A tryptophan, set beside a histidine in a loop, was the most distinctive residue of the binding site on the target, a diacylglyceryl transferase from Thalassospira. The binder was a helical miniprotein of 85 residues. All structures and binding outcomes described here were computed, not measured.

Target sequence: MQDNGEIDDDNPLLLVEDIAQTNQWNLERRSADEIVVEIPGHWCTYLAYFTWRDDAEALHIACCFDLVVPEAIRPRMYELLAKCNEQLWIGHFGLWQDENMPLFRHTLLFGGDAPPATEQFEELIEIAICECERFFPAFNFVLADDKTPDEALASSMLEPVGQA

Starting binder sequence: MSAEEALLLLASLILRLQKNQGFEDYDTFKEASEKSKETGDFEPLKELIKEFLEKLKDMDEYYEDIHKNIAKYFEEIIEEEEEEQ

Computed backbone of the complex, before any changes:
């Protein structure tokens, strides 16, 4: 019996794999501690990167939009990110440095009392996708329609998809 | 912003939805949006938006919320345009 066995049947990424399989989402395991899941949405297919940090007992999600940010509009994008983040309950939007794509990020901490449960990961995924769907129009308006962040947010009065 | 600008923004979202979901309407809608911007005549685009909303209304549950949101936004644009006349 391996007593590094904290990673055997209770490996947190196995729970993500189970969720992806149940939903029939395409999944690629990059390493023992990283997987990528394709999650279909209304506006795009999101790429959700899950990373397990054993030393911190933490699961990190980075959910990427299918939008590319040109360098010329990065200042506007940073302003938009800040304003969107003011409206978030958990997580935050950012810009993925290597790909110049917007993303939603959040980290769940599991050190201490209880082991990870599938329901927590399902809720995290649901929130991440819901927020991405909710704010995608604003990002699209800044990128595709040359709107300021204030104009983009005012025009994105669409309700969050999937919450009604 | 003007009703015309709002219509172009709404069309941009619809085009994104159509492209991502694989709707056959995409090319026709894209052409109409570009032509409205060039000519200033938005009636053809409005008609296409109405037709698309009717299509979404009859589709499965996956599209129910997004149909409601787009329809609400479209109605607000039209109401504001009419109030300016």
């Amino acid at each position: 019996m391996q007593d590094n066995g904290e990673i055997d049947d209770d490996n947190p990424l196995l729970l993500v794999e189970d969720i992806a399989q149940t939903n029939q989402w395409n999944l690629e395991r990059r390493s023992a501690d990283e997987i990528v899941v394709e999650i279909p949405g209304h506006w795009c297919t999101y790429l959700a990167y899950f990373t397990w940090r054993d030393d911190a007992e933490a699961l990190h999600i980075a959910c990427c939009f299918d939008l590319v940010v040109p360098e010329a509009i990065r200042p506007r994008m940073y302003e938009l990110l800040a304003k969107c983040n003011e409206q978030l309950w958990i997580g935050h939007f950012g810009l993925w440095q290597d790909e110049n794509m917007p993303l939603f990020r959040h980290t769940l901490l599991f050190g201490g009392d209880a082991p990870p449960a599938t329901e927590q990961f399902e809720e995290l995924i649901e929130i991440a996708i819901c927020e991405c769907e909710r704010f995608f129009p604003a990002f699209n308006f800044v990128l595709a329609d040359d709107k300021t962040p204030d104009e983009a947010l005012a025009s994105s009065m669409l309700e969050p998809v999937g919450q009604a | 912003m003007s009703a015309e600008e709002a219509l172009l923004l709404l069309a941009s979202l619809i085009l994104r939805l159509q492209k991502n979901q694989g709707f056959e309407d995409y090319d026709t809608f894209k052409e109409a949006s570009e032509k409205s911007k060039e000519t200033g005549d938005f009636e053809p685009l409005k008609e296409l938006i109405k037709e698309f909303l009717e299509k979404l209304k009859d589709m499965d549950e996956y599209y129910e919320d997004i149909h409601k949101n787009i329809a609400k936004y479209f109605e607000e644009i039209i109401e504001e345009e009419e109030e300016e006349q």

Each round was compared with the baseline, the best design up to that point. Substituted positions always belong to the binder, and their contact partners to the target.

Round 1 changed R to A at position 16, I to P at 66 and N to L at 69. In helix 1, R16 had touched W43 and F136 and formed a salt bridge with target D66. In helix 4, I66 had touched H42 and W43, and N69 had met L158 and the E159 backbone. The calculation favored the variant, which became the baseline. A16 kept F136, P66 kept both partners, and L69 lay against W43 and L158. The pose shifted, bringing binder L13 onto F136 and letting binder N20 hydrogen-bond to T45. Removing the long arginine may have allowed a closer fit, although no substitution was tested alone.

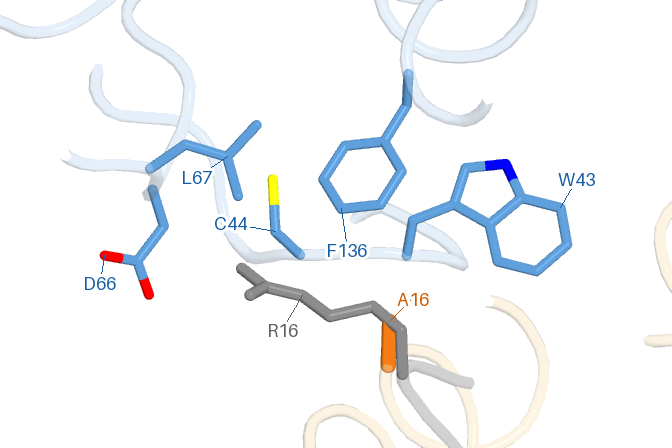
R to A at position 16 near target W43, D66 and F136, with the old side chain gray, the new one orange and target residues blue. Dashes in these pictures mark polar contacts in a single prediction; the text follows the consensus of the predictions, so the two can differ.

Round 2 substituted L to M at position 9, K to A at 72 and Y to M at 73. L9 had contacted F141, D145 and K147, K72 had touched L158, and Y73 had hydrogen-bonded to the S155 and S156 backbone. This set came out ahead in the prediction and was carried forward. M9 kept the leucine's partners, A72 touched M157, and M73 reached F141 and M157. Flexible methionines from both helices now flanked F141, plausibly covering its ring better.

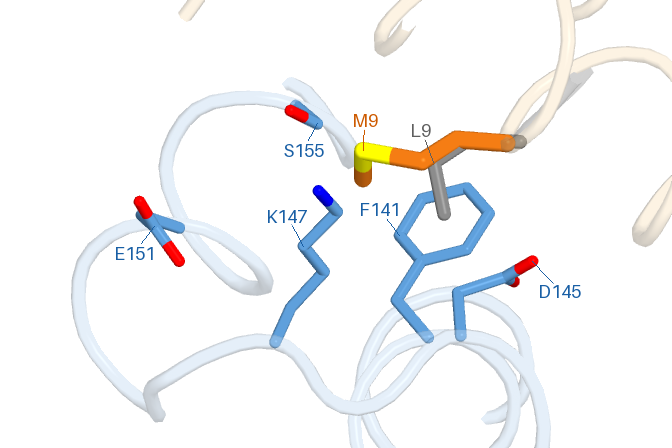
L to M at position 9, with target F141, D145 and K147.

In round 3, the substitutions were I to L at position 70, M to Q at 73 and E to H at 76. I70 had rested on W43, M73 on F141 and M157, and E76 on M157. They were disfavored by the calculation and dropped. L70 retained W43 and H76 moved to L158, while Q73 traded its partners for L158 and a hydrogen bond to the S155 backbone. Lost nonpolar contact with F141 was a likely cost.

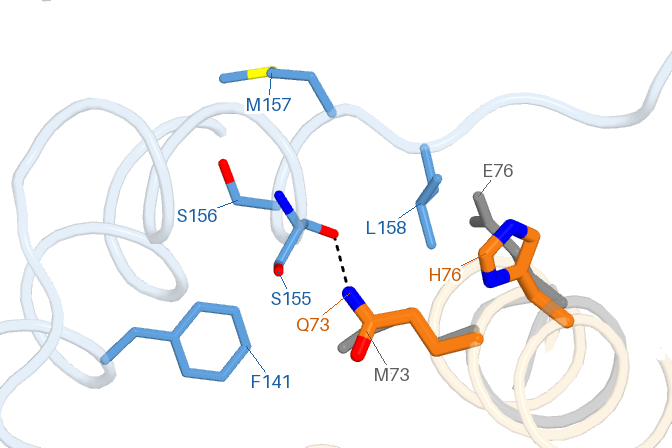
M to Q at position 73 and E to H at 76, with target F141, S155, M157 and L158.

Round 4 changed E to D at position 5, S to A at 12 and L to Y at 17. E5 had grazed K147, S12 had hydrogen-bonded to N140 and D145, and L17 had lain against H42 and W43. The variant came out far behind in the prediction. D5 gained a salt bridge to K147 and Y17 kept both partners, but A12 lost D145 and binder Y62 lost its hydrogen bonds to G41 and H42. The missing hydroxyl or the added bulk may have been responsible.

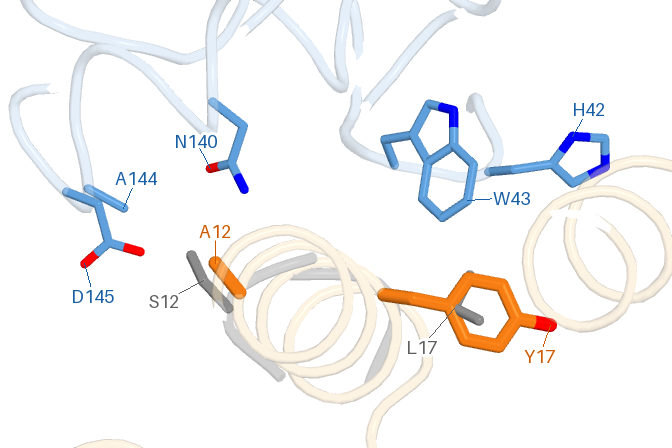
S to A at position 12 and L to Y at 17, with target H42, W43, N140 and D145.

Round 5 introduced M to L at position 9, P to I at 66 and A to K at 72. M9 had touched F141, D145 and K147, P66 had met H42 and W43, and A72 had met M157. These reversions were predicted to be very harmful. L9 exchanged D145 for D146, I66 kept its partners, and K72 found no lasting contact. Binder N20 lost a hydrogen bond to T45 and binder I70 left W43, suggesting poorer seating on the tryptophan loop.

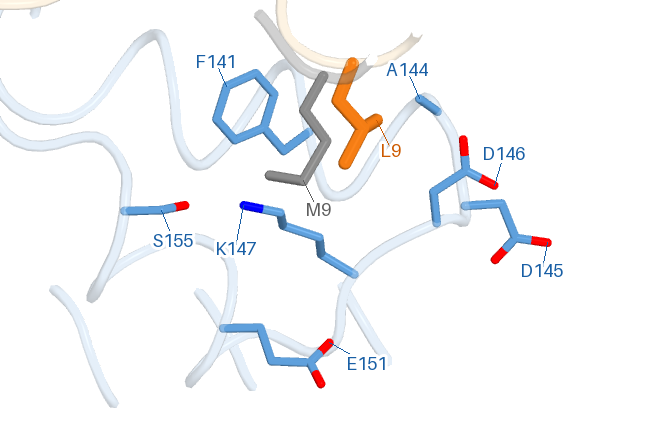
M to L at position 9, with target F141, D145, D146 and K147.

Round 6 combined S to V at position 12, L to N at 17 and N to L at 20. S12 had bonded to N140 and D145, and L17 had covered H42 and W43. N20 had hydrogen-bonded to G41, H42 and T45 while touching W43 and C44. The calculation strongly disfavored the combination and could not place the binder reliably. Valine and leucine lack hydrogen-bonding side chains, which may have left polar target groups unsatisfied.

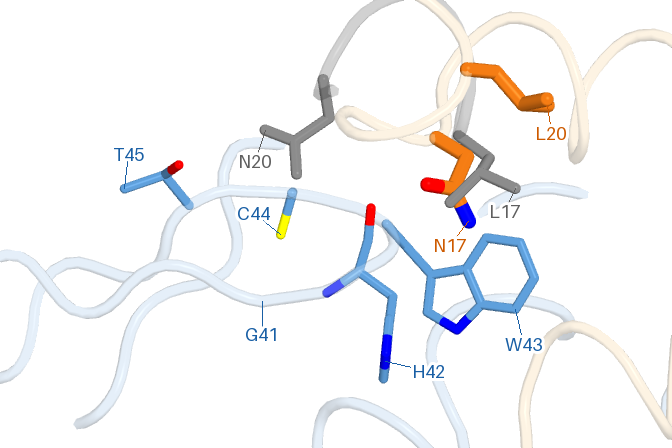
N to L at position 20 and L to N at 17, overlaid on the baseline pose beside target G41 to T45.

Round 7 changed A to I at position 16, Q to N at 21 and I to W at 70. A16 had touched F136, Q21 had bonded to the G41 and H42 backbone, and I70 had touched W43. The prediction put this variant far behind. I16 added W43 and N140, W70 stayed on W43, and the shorter N21 reached only H42. Binder L13 lost F136 and binder N20 lost T45, so added bulk may have wedged helix 1 away.

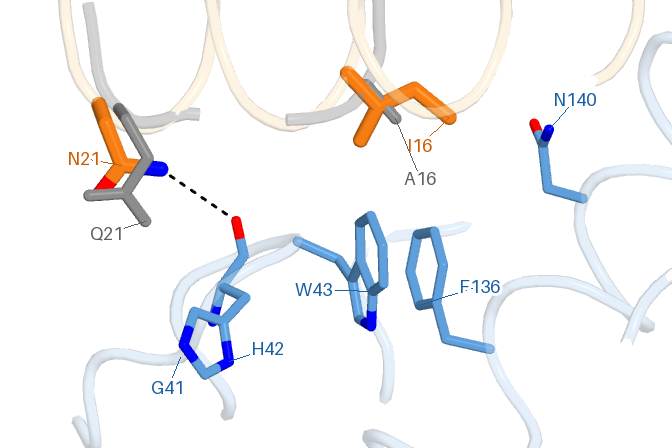
A to I at position 16 and Q to N at 21, with target G41, H42, W43 and F136.

The substitutions in round 8 were L to Y at position 8, N to I at 20 and P to Y at 66. L8 had brushed D145, N20 had bonded along the tryptophan loop, and P66 had rested on H42 and W43. Together they were predicted to be very harmful. No dependable pose emerged, but loss of the N20 amide or crowding by tyrosine could have contributed.

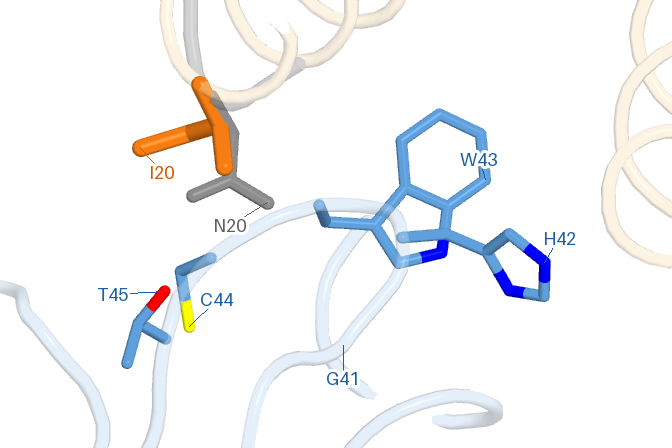
N to I at position 20, overlaid on the baseline pose beside target G41 to T45.

Round 9 substituted L to T at position 8, L to E at 13 and N to L at 20. L8 had grazed D145, L13 had nestled among W43, F136, P137 and F141, and N20 had bonded to G41, H42 and T45. The variant was heavily disfavored by the calculation, and its placement was uncertain. A carboxylate probably suited that nonpolar patch poorly, though its effect could not be separated from the other substitutions.

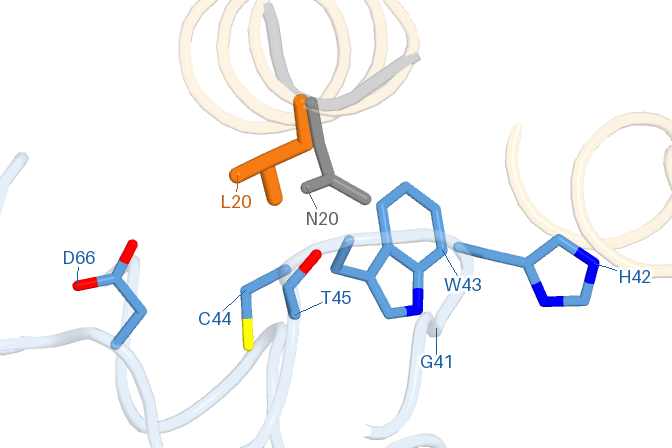
N to L at position 20, overlaid on the baseline pose near target G41, H42, W43 and T45.

Round 10 changed Q to H at position 21, M to Q at 73 and E to N at 76. Q21 had bonded to G41 and H42, M73 had touched F141 and M157, and E76 had touched M157. This design came out far behind in the prediction. H21 kept only H42, Q73 held only the S155 backbone, and N76 had no stable partner. As in round 3, glutamine appeared unable to replace methionine against F141.

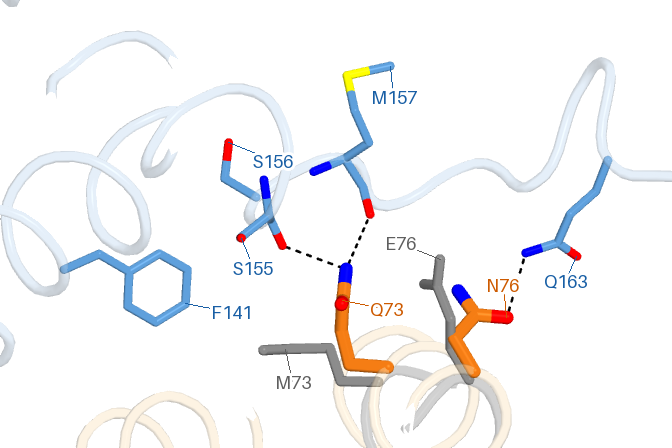
M to Q at position 73 and E to N at 76, with target F141, S155 and M157.

Round 11 combined I to L at position 70, E to H at 76 and I to V at 77. I70 had touched W43, E76 had touched M157, and I77 had made no persistent contact. The set was predicted to be helpful and became the baseline. L70 held W43, H76 met L158, V77 remained uninvolved, and binder L69 moved from W43 to P137 and S156. Round 3 had shared the first two substitutions, which pointed to Q73 as its liability, although V77 may also have mattered here.

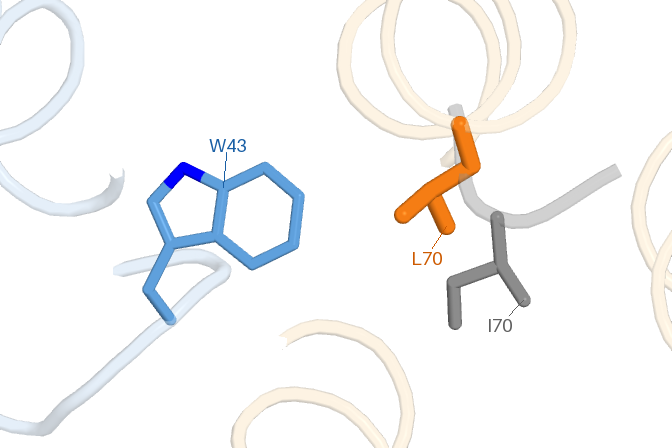
I to L at position 70, with target W43.

Round 12 introduced M to A at position 9, L to N at 69 and A to K at 72. M9 had spanned F141, D145 and K147, L69 had touched P137 and S156, and A72 had by now settled against L158, E159 and P160. The calculation strongly disfavored these substitutions. A9 reached only F141, N69 disengaged, and K72 moved to M157. With binder S12 also losing D145, reduced packing seemed to have loosened nearby polar contacts.

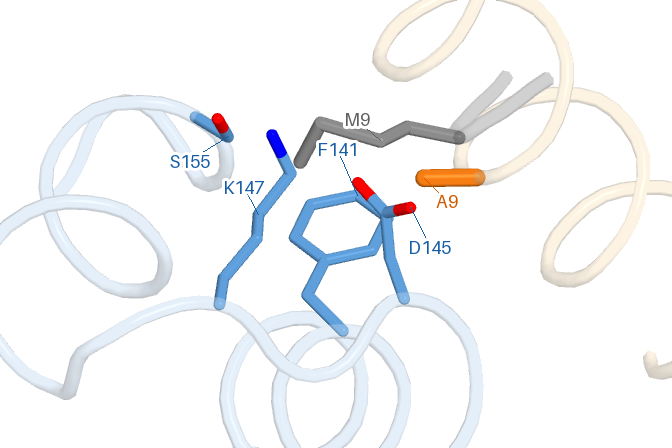
M to A at position 9, with target F141, D145 and K147.

Round 13 changed E to Q at position 5, M to I at 9 and K to M at 68. E5 had formed a salt bridge with K147, M9 had touched F141, D145 and K147, and K68 had skimmed P160. The predicted effect was very harmful. Neutral Q5 lost the salt bridge, I9 retained only F141, and M68 had no lasting partner. Branched isoleucine probably lacked methionine's reach.

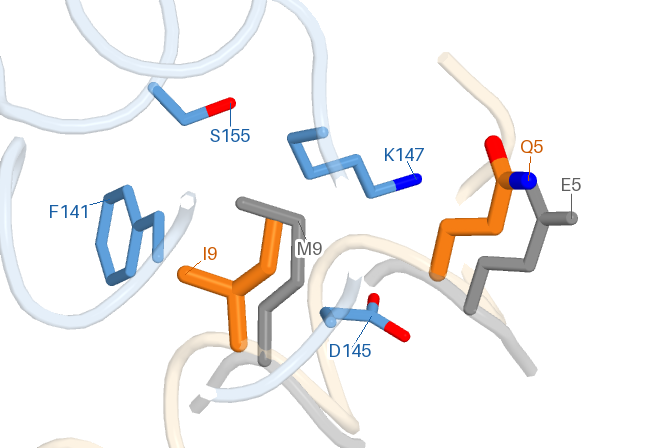
M to I at position 9 and E to Q at 5, with target F141, D145 and K147.

Round 14 substituted E to D at position 61, K to E at 68 and E to K at 79. E61 had lacked a stable partner, while K68 and E79 had only brushed P160 and V161, respectively. The set was predicted to be harmless but no improvement, so the baseline stayed. D61 and E68 made no lasting contact and K79 still grazed V161, consistent with tolerant, peripheral positions.

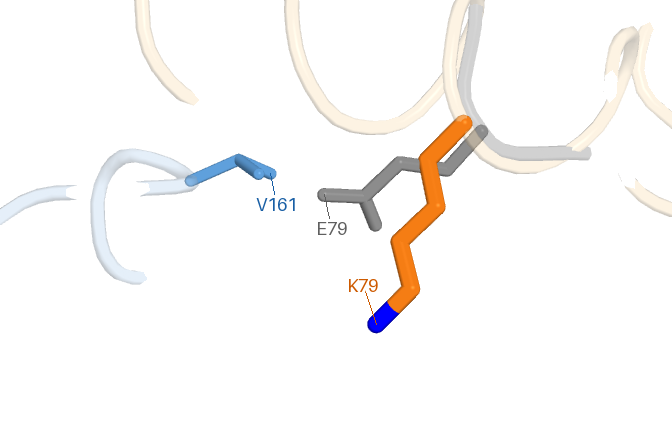
E to K at position 79, with target V161.

In round 15, the substitutions were M to Y at position 1, L to W at 13 and A to Y at 16. M1 had lightly touched K147 and S155, L13 had occupied the nonpolar patch beside W43, and A16 had touched F136. The variant fell far behind in the prediction, with no trustworthy pose. Large rings at positions 13 and 16 may have overfilled the interface.

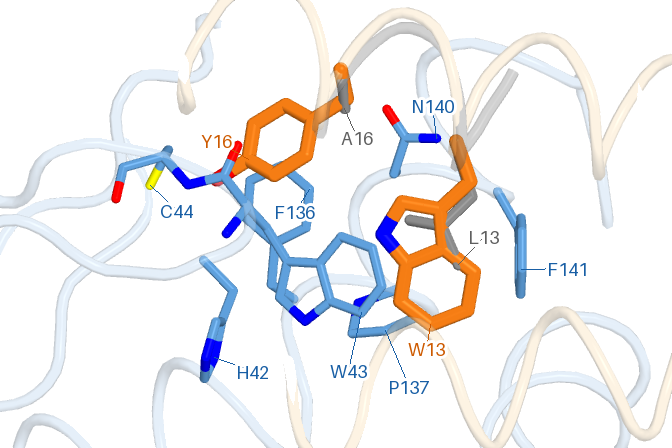
L to W at position 13 and A to Y at 16, overlaid on the baseline pose near target W43, F136, P137 and F141.

Round 16 changed A to R at position 16, L to N at 69 and M to Y at 73. A16 had touched F136, L69 had met P137 and S156, and M73 had met F141 and L158. These reversions were strongly disfavored by the calculation. R16 regained its salt bridge with target D66, but the pose shifted, N69 disengaged, and Y73 moved to S156. Binder L13 lost F136 and binder N20 lost a bond to T45, suggesting that the salt bridge did not repay the poorer fit.

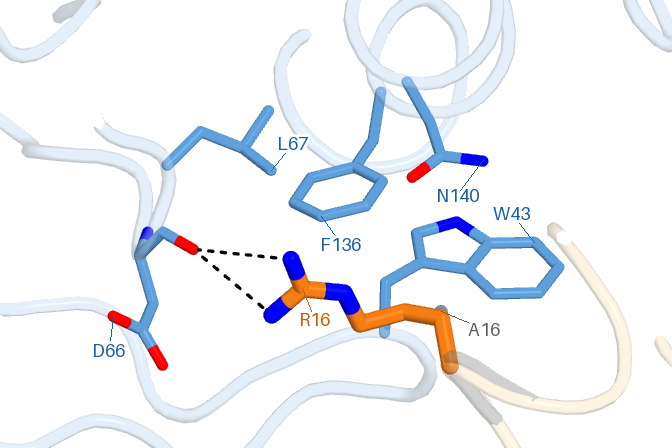
A to R at position 16, with target W43, D66 and F136.

The best design overall came from round 11 and carried the substitutions of rounds 1, 2 and 11. It came out far ahead of the starting binder in the prediction, with a confidently modelled interface.

Final binder sequence: MSAEEALLMLASLILALQKNQGFEDYDTFKEASEKSKETGDFEPLKELIKEFLEKLKDMDEYYEDPHKLLAAMFEHVIEEEEEEQ

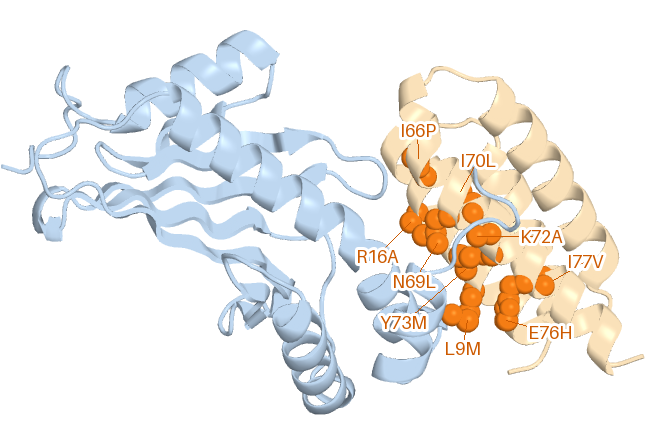
The whole final complex, with the target pale blue, the binder pale orange and side chains that differ from the start as orange spheres.

Against this target, the predictions favored a closely fitted nonpolar core. Binder L13 sat among W43, F136, P137 and F141, with a small alanine at 16. Binder L17, P66 and L70 surrounded W43, methionines at 9 and 73 flanked F141, and L69, A72 and H76 extended the packing to P137 and the stretch from S156 to P160. Around this core, the favored binder side chains were polar: amides at 20 and 21 for the tryptophan loop's backbone, serine at 12 for N140 and D145, and an acid at 5 for K147. Because substitutions came in groups, individual preferences remained inferences. The predictions disfavored sets that placed bulk at 13 or 16, charge at 13, a nonpolar residue at 20, shorter side chains at 9 or 21, polar groups at 69 or 73, or lysine at 72.